The starting design is an 86-residue minibinder that lays its fourth strand along a strand of an ERCC4 domain-containing protein from Macrostomum lignano.

Target sequence: MIDGIELSGFHLIEEANPPGQEKRKLAFTVLEQSAYFSRVEFNMLEQKKEDSDRHKCTLSLGDYTIAVTRNSRPDAKNAAAEQMLQDVQAKYPLVLVTRTDEVWRSNPDQFLALAEQPVNFDRPPPCDRPMFVSARSAAGHLGLPASADLATVFDRFLAAYAGHAAVASPLVFCGLQRPERLLLYRAAMELR

Starting binder: SREPLIAEIGDKVLVVAGDLLTDEQVRYIRRKVREKGLLPIIIVQNEEQLENVLERLGDIQPIIIVVEDPEEMEEMRKEVERRAKQ

Backbone model:
């Protein structure tokens, strides 16, 4: 029973199956991968009772523990894992991932050219077009010089974007240097 | 060639792009934004990933950051994973 136990930060990671293809991953594998990504401890203890065919599998995920006994080691393991997966699916967010065998074509120079265009929230692009933004165009929108403190530029730019009722376009930052991307990430994470 | 990472961190939903988003992933992100008011922040590496994200999620007005360097992209993915544990 998972009630009353909190798995702080746990996200269930599950790979979506193609229609009518590929075996699903075993519940144990899903739990193991999810625990790894969530930084939650995942352990298994397998026990065989003396003088019987009974095998007990105890799984723990953080403080949550479940035990199942079956007539074989694989059956006990699979049953415990399926039960634990059902319990966590009912309570915790699911993050689905996919893989593809195809590589998509890209043109990275196109991002840079678009990000150098002026930004103006009063004259946004058509609603089906994103607004491409660089550090220079963000500062320019705010009427700030290129030497302006970039943390301040991003804080004010994102606040203006979030507060502008008429702008429906997504915001795409490109053409940034690595230190600039770190500042932007932090500004976005702090945005209310 | 990498699986997308989608994580709820505070009042944000973080997406580190990779392979194409599935319908289930899109529905999950949209539900979180609609029901919890989470801010979508999406990290993409190339035009293919950017076009996929804009096609599937552009209407929820995400903040998108382009990170073309593969090593930096991996560092960002690890940072999102670390934050998701907190």
């Amino acid at each position: 029973m998972i009630d009353g136990i909190e798995l702080s930060g746990f996200h269930l990671i599950e790979e979506a199956n193609p229609p009518g293809q590929e075996k699903r991953k075993l519940a144990f594998t899903v739990l193991e991968q999810s625990a790894y990504f969530s930084r939650v401890e995942f352990n298994m203890l397998e026990q065989k009772k003396e003088d019987s065919d009974r095998h007990k599998c105890t799984l723990s995920l953080g403080d949550y523990t479940i035990a199942v006994t079956r007539n074989s080691r694989p059956d006990a393991k699979n049953a415990a894992a399926e039960q634990m997966l059902q319990d966590v699916q009912a309570k915790y967010p699911l993050v689905l991932v996919t893989r593809t065998d195809e590589v998509w074509r890209s043109n990275p120079d196109q991002f840079l050219a678009l990000a150098e265009q002026p930004v103006n929230f009063d004259r946004p692009p058509p609603c089906d077009r994103p607004m491409f933004v660089s550090a220079r165009s963000a500062a320019g929108h705010l009427g700030l010089p290129a030497s302006a403190d970039l943390a301040t530029v991003f804080d004010r730019f994102l606040a203006a974007y979030a507060g502008h009722a008429a702008v429906a376009s997504p915001l795409v930052f490109c053409g940034l240097q690595r230190p600039e991307r770190l500042l932007l990430y932090r500004a976005a994470m702090e945005l209310r | 060639s990498r699986e997308p990472l989608i994580a709820e961190i505070g009042d944000k939903v973080l997406v580190v792009a990779g392979d194409l988003l599935t319908d289930e992933q899109v529905r999950y992100i949209r539900r979180k934004v609609r029901e919890k008011g989470l801010l979508p922040i999406i990290i993409v590496q190339n035009e293919e990933q950017l076009e996929n994200v804009l096609e599937r999620l552009g209407d929820i007005q995400p903040i998108i950051i382009v990170v073309e360097d593969p090593e930096e992209m991996e560092e960002m993915r690890k940072e999102v994973e670390r934050r998701a544990k907190q």

Every structure and every effect on binding described here comes from computation, not experiment.

Binder Pro62, Ile64 and Val66 form backbone hydrogen bonds with target Leu171 and Phe173. Binder Ile9, Lys12, Leu14 and Ile41 gather around target Met189, while binder Glu72 and Glu75 form salt bridges with target Arg181 and Arg178, respectively. All mutations are in the binder, and residues numbered above 86 always belong to the target. The starting design serves as the first lead.

## Mutant 1

With asparagine in place of Leu20, aspartate in place of Glu47 and arginine in place of Glu75, predicted binding is far weaker. No reliable pose emerges. Glu75 pairs with target Arg178 in the current lead, so reversing its charge plausibly causes repulsion, although the other mutations may contribute.

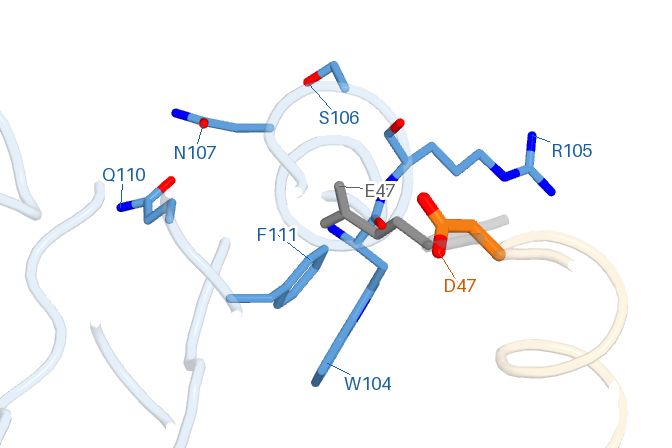
Aspartate (orange) in place of Glu47 (gray), with target residues including Arg105 and Ser106 in blue. Only one of the repeated predictions is pictured each time, with dashes for its possible hydrogen bonds; the text goes by what most predictions agree on, which may be fewer bonds.

## Mutant 2

This mutant has arginine in place of Lys12, isoleucine in place of Leu14, phenylalanine in place of Ile43 and lysine in place of Gln61. It ranks higher and becomes the current lead.

Phe43 rests against target Tyr185, where isoleucine had no lasting contact. Arg12, with its several hydrogen-bond donors, adds a bond to the backbone of Ala188, and Lys61 adds one to that of Tyr161. Ile14 keeps the Met189 contact. The binder also shifts, and no single mutation can take the credit.

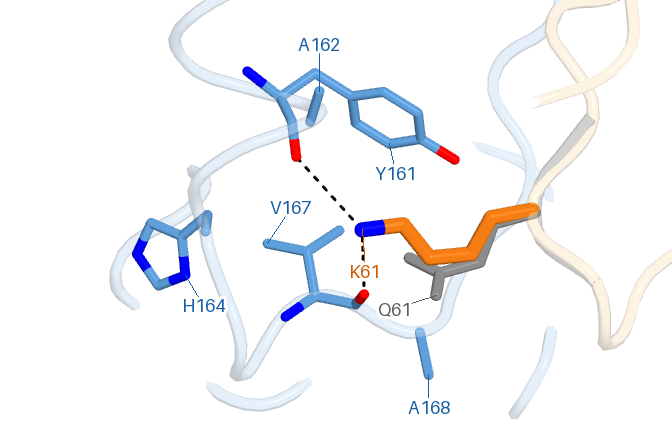
Lysine in place of Gln61 near target Tyr161 and Val167, with the old binder overlaid on the new pose.

## Mutant 3

Tyrosine in place of Arg12, methionine in place of both Glu47 and Leu50, and phenylalanine in place of Ile65 are together predicted to be very damaging. The binder cannot be placed reliably. Possible causes include losing Arg12's hydrogen bonds, losing Glu47's salt bridge to target Arg105, or crowding Arg181 and Leu184 with the larger Phe65.

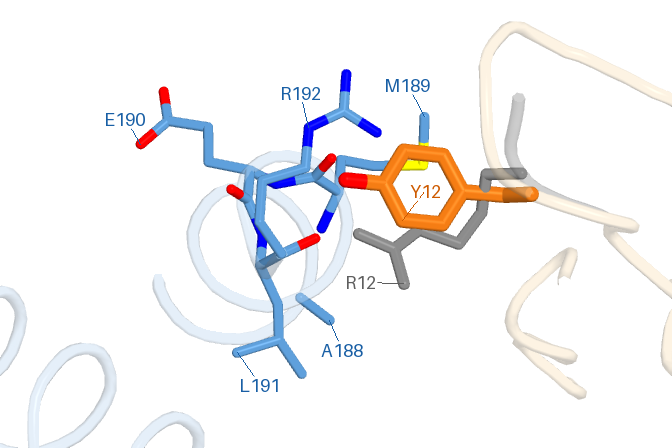
Tyrosine in place of Arg12, overlaid on the earlier pose beside target Met189 and Leu191.

## Mutant 4

Leucine in place of Ile41, histidine in place of Glu47 and alanine in place of Ile65 bring computed binding down. Leu41 loses target Met189, and the short Ala65 gives up the packing against Arg181 and Leu184. His47 trades a salt bridge for hydrogen bonds to the backbone of Trp104 and Arg105, apparently too little to compensate.

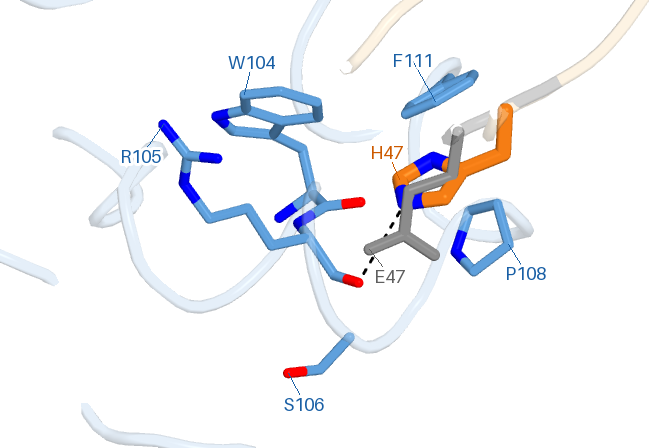
Histidine in place of Glu47, near target Trp104, Arg105 and Pro108.

## Mutant 5

With only asparagine in place of Glu72, the design ranks far lower. Its pose is uncertain. Glu72 lies against target Arg178 and pairs with Arg181, and a shorter, neutral side chain cannot keep that salt bridge. This isolated mutation suggests that the acid is an important anchor.

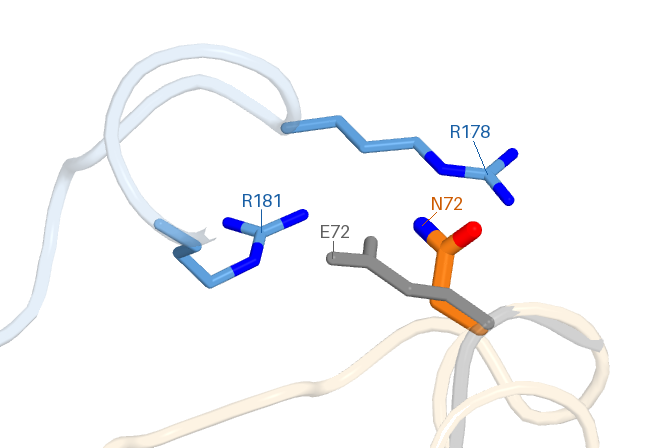
Asparagine in place of Glu72, overlaid on the earlier pose beside target Arg178 and Arg181.

## Mutant 6

Here aspartate stands in place of Glu55, serine in place of Ile65, arginine in place of Glu75 and asparagine in place of Arg83. Computed binding drops sharply, leaving no dependable pose. Glu55 and Arg83 have little target contact, so suspicion falls on lost packing at 65 and the reversed charge facing target Arg178.

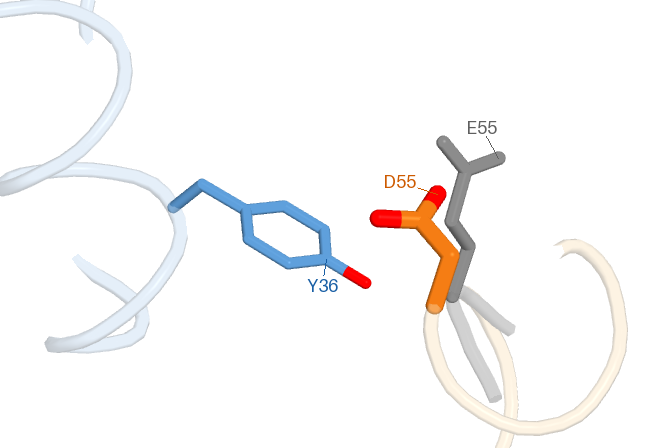
Aspartate in place of Glu55, overlaid on the earlier pose with target Tyr36.

## Mutant 7

Alanine in place of Pro62 is computed to be highly favorable, and this mutant becomes the current lead.

Position 62 gives up packing against target Pro170 but stays paired with Leu171, and its backbone gains a hydrogen bond to Tyr161. As the binder shifts, Ile60 pairs with the backbone of Ala168 and Ile64 takes over the Pro170 contact. Proline lacks an amide hydrogen and restricts the chain, so removing it probably lets this strand bond more fully.

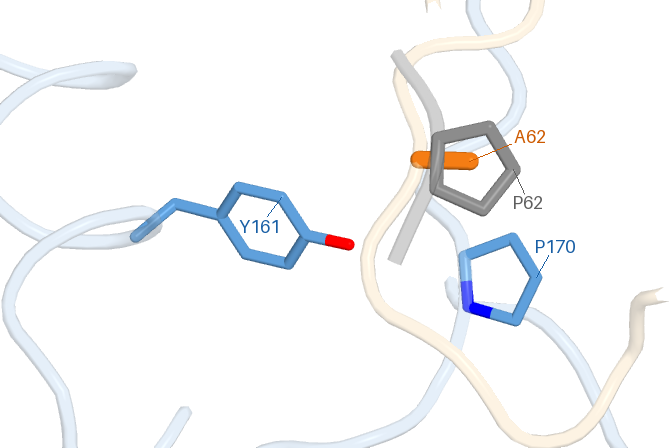
Alanine in place of Pro62, with target Tyr161 and Pro170.

## Mutant 8

Phenylalanine in place of Glu47 leaves predicted binding about the same and is not kept. Glu47 has no stable contact in the current lead, whereas the ring reaches target Pro108 and Phe111. However, the binder moves and both Arg12 and Ile41 lose their packing against Met189, which may cancel the gain.

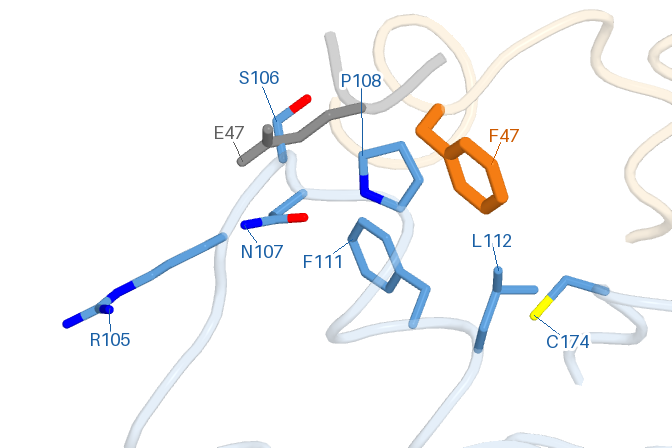
Phenylalanine in place of Glu47, near target Pro108 and Phe111.

## Mutant 9

Tyrosine in place of Arg12, phenylalanine in place of both Leu39 and Lys61, and leucine in place of Ile64 make predicted binding much weaker. Without a trustworthy pose, the cause is unclear. Arg12 and Lys61 each hydrogen-bond to the target backbone at several points, a role that aromatic rings would probably fill poorly.

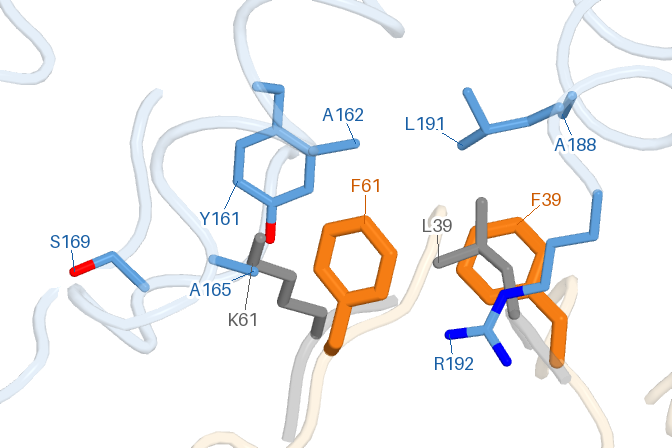
Phenylalanine in place of Lys61 and Leu39, with target Tyr161, Ala162 and Leu191.

## Mutant 10

The combination of leucine in place of both Glu51 and Ile63 with glutamate in place of Ile64 is computed to be strongly unfavorable. No convincing pose results. Ile64 sits against the nonpolar target residues Pro170 and Val172, where burying a charge is likely to be costly.

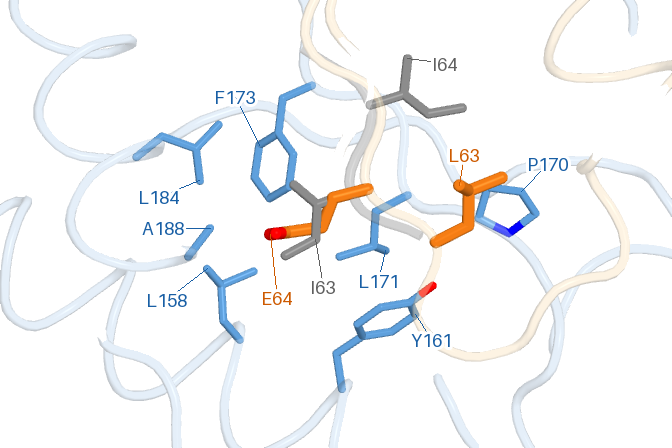
Leucine in place of Ile63 and glutamate in place of Ile64, overlaid on the earlier pose near target Pro170 and Phe173.

## Mutant 11

Lysine in place of Arg12, glutamine in place of Lys61 and proline in place of Ala62 restore three starting residues, alongside arginine in place of Lys85. The mutant ranks far lower. Position 62 loses its bond to target Tyr161, and Ile60 its pairing with Ala168. This undoes gains from mutant 7 and points toward proline, though Lys12 also loses the bond to Ala188.

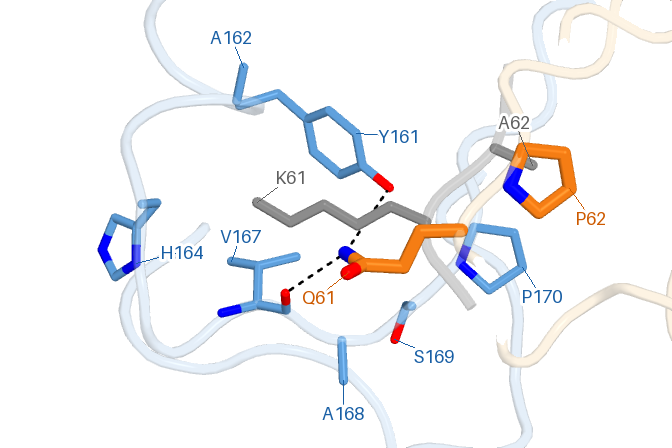
Glutamine in place of Lys61 and proline in place of Ala62, near target Tyr161, Ala168 and Pro170.

## Mutant 12

With tyrosine in place of Arg12, lysine in place of Glu51 and glutamate in place of Val67, computed binding falls steeply. Tyr12 holds target Leu191 but loses Ala188 and Met189, while Lys51 brings a positive charge close to Arg105. A new salt bridge from Glu67 to Arg181 does not rescue the combination.

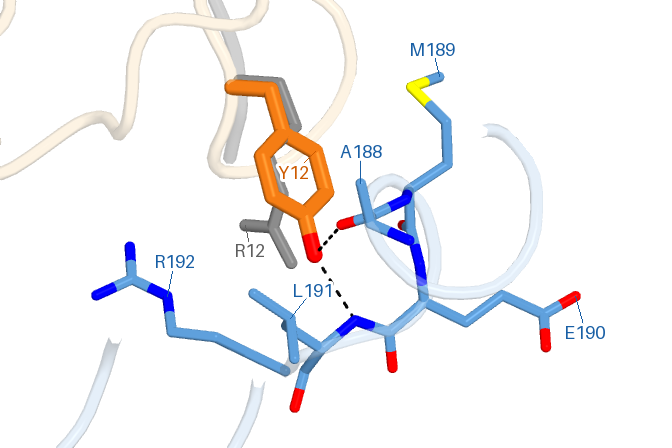
Tyrosine in place of Arg12, with target Ala188, Met189 and Leu191.

## Mutant 13

This mutant carries alanine in place of Asn46, aspartate in place of Gly58, glycine in place of Ile60 and glutamate in place of Lys61. Predicted binding is far weaker. In the shifted pose, Gly60 only grazes target Ala168, and Glu61 loses lysine's bonds to Tyr161, Ala162 and His164. A carboxylate cannot donate hydrogen bonds to backbone carbonyls, and glycine may loosen the loop.

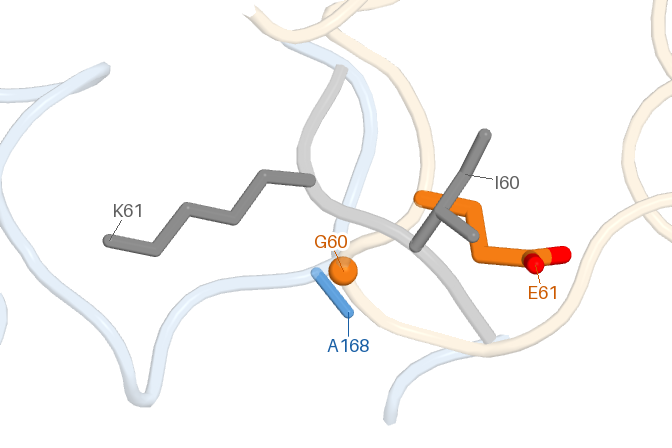
Glutamate in place of Lys61 and glycine in place of Ile60 near target Ala168, with the old binder overlaid on the new pose.

## Mutant 14

Valine in place of Ile41, serine in place of Leu50, alanine in place of Val66 and glutamine in place of Glu75 are jointly predicted to be damaging. The binder shifts, Val41 loses target Met189, Ser50 loses Val172, and Ala66 no longer pairs with Phe173. Gln75 holds Arg178 by a hydrogen bond instead of a salt bridge. Several small losses probably add up.

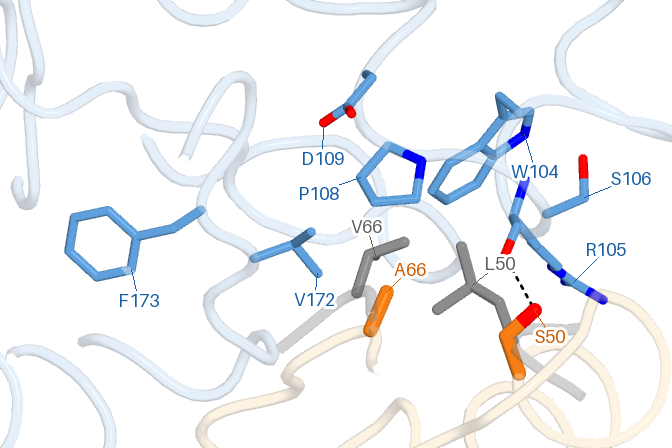
Alanine in place of Val66 and serine in place of Leu50, with target Ser106, Val172 and Phe173.

## Mutant 15

Glutamine in place of Lys61 is predicted to be tolerated, ranking about level with the current lead, which stays. Gln61 still bonds to the backbone of target Tyr161 and His164, and exchanges Ala162 for Val167. Donating hydrogen bonds seems to matter more here than carrying a charge.

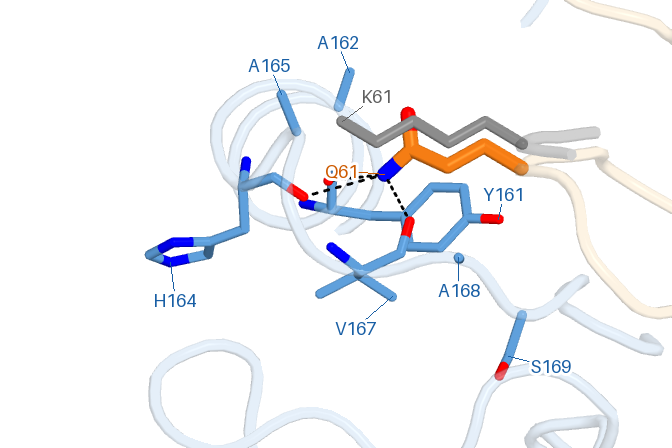
Glutamine in place of Lys61, near target Tyr161, His164 and Val167.

## Mutant 16

With valine in place of Arg12, glutamine in place of Phe43, leucine in place of Ile63 and alanine in place of Val67, the design ranks much lower. Val12 loses arginine's hydrogen bonds, although Gln43 still reaches target Tyr185. Leu63 now pairs with Leu171, previously a partner of positions 62 and 64, suggesting that the strand has slipped.

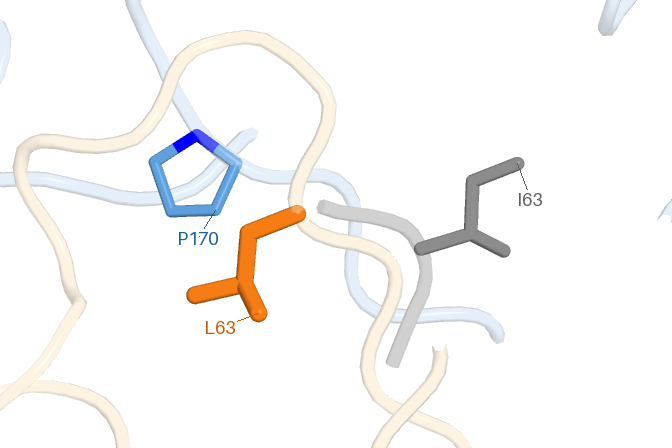
Leucine in place of Ile63 beside target Pro170, with the old binder overlaid on the new pose.

## Mutant 17

Threonine in place of Leu54, leucine in place of Ile63 and aspartate in place of Glu68 leave computed binding essentially unchanged, and none is kept. Leu63 finds nonpolar partners in target Leu158, Leu171 and Leu184. Thr54 loses Pro170 and the strand loses its backbone bonds to Phe173, so the contacts do not readily explain the even result.

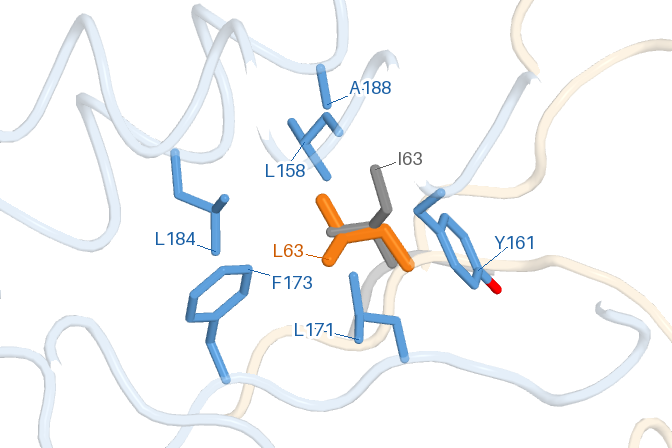
Leucine in place of Ile63, among target Leu158, Leu171 and Leu184.

## Mutant 18

Glycine in place of Asp59, asparagine in place of Ile60 and glutamine in place of Lys61 make predicted binding stronger, and all three are kept. Asn60 preserves the backbone pairing with target Ala168, and Gln61 bonds as in mutant 15. Elsewhere, Leu39 gains Tyr161, Ile41 gains Tyr185, and Arg12 bonds to the backbone of Met189. Since Gln61 alone makes little difference, the gain probably involves position 59 or 60, perhaps by letting the loop settle.

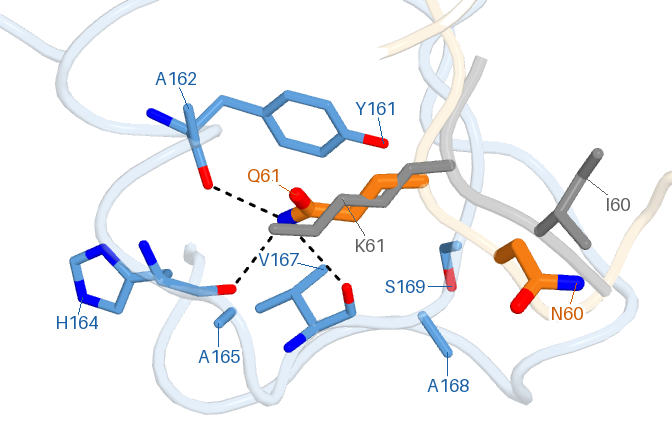
Glutamine in place of Lys61 and asparagine in place of Ile60, near target Tyr161, Val167 and Ala168.

## What the target wants

Mutant 18 is the best design overall and ranks far above the start. It carries Arg12, Ile14, Phe43, Gly59, Asn60 and Ala62, with position 61 back at glutamine.

Final binder: SREPLIAEIGDRVIVVAGDLLTDEQVRYIRRKVREKGLLPIIFVQNEEQLENVLERLGGNQAIIIVVEDPEEMEEMRKEVERRAKQ

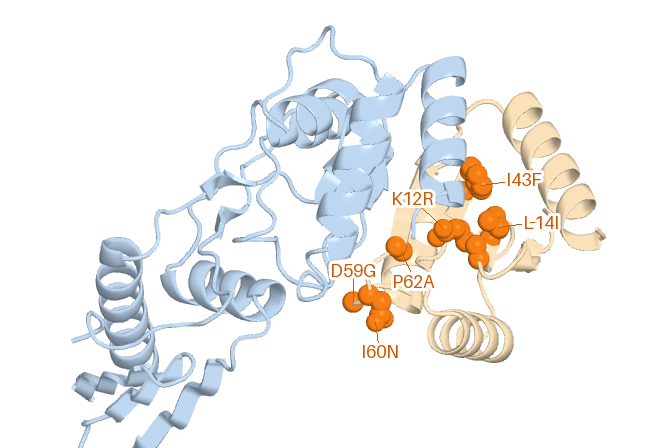
The final complex, with the target pale blue, the binder pale orange and side chains that differ from the start as orange spheres.

The predictions favor a binder whose positions 60, 62, 64 and 66 pair with the backbone of target Ala168, Leu171 and Phe173, with alanine preferred over proline at 62. They favor nonpolar side chains at 63 to 65, and at 41, 43 and 50 against target Met189, Tyr185 and Val172. Around this core, they favor long hydrogen-bond donors, namely arginine at 12 and glutamine or lysine at 61, and glutamates at 72 and 75 facing target Arg181 and Arg178.

The clearest things to avoid, each supported by a single mutation, are proline at 62 and exchanging the acid at 72 for asparagine. Combined mutations also argue, less directly, against arginine at 75, tyrosine or valine at 12, glutamate at 61 or 64, and small side chains at 65.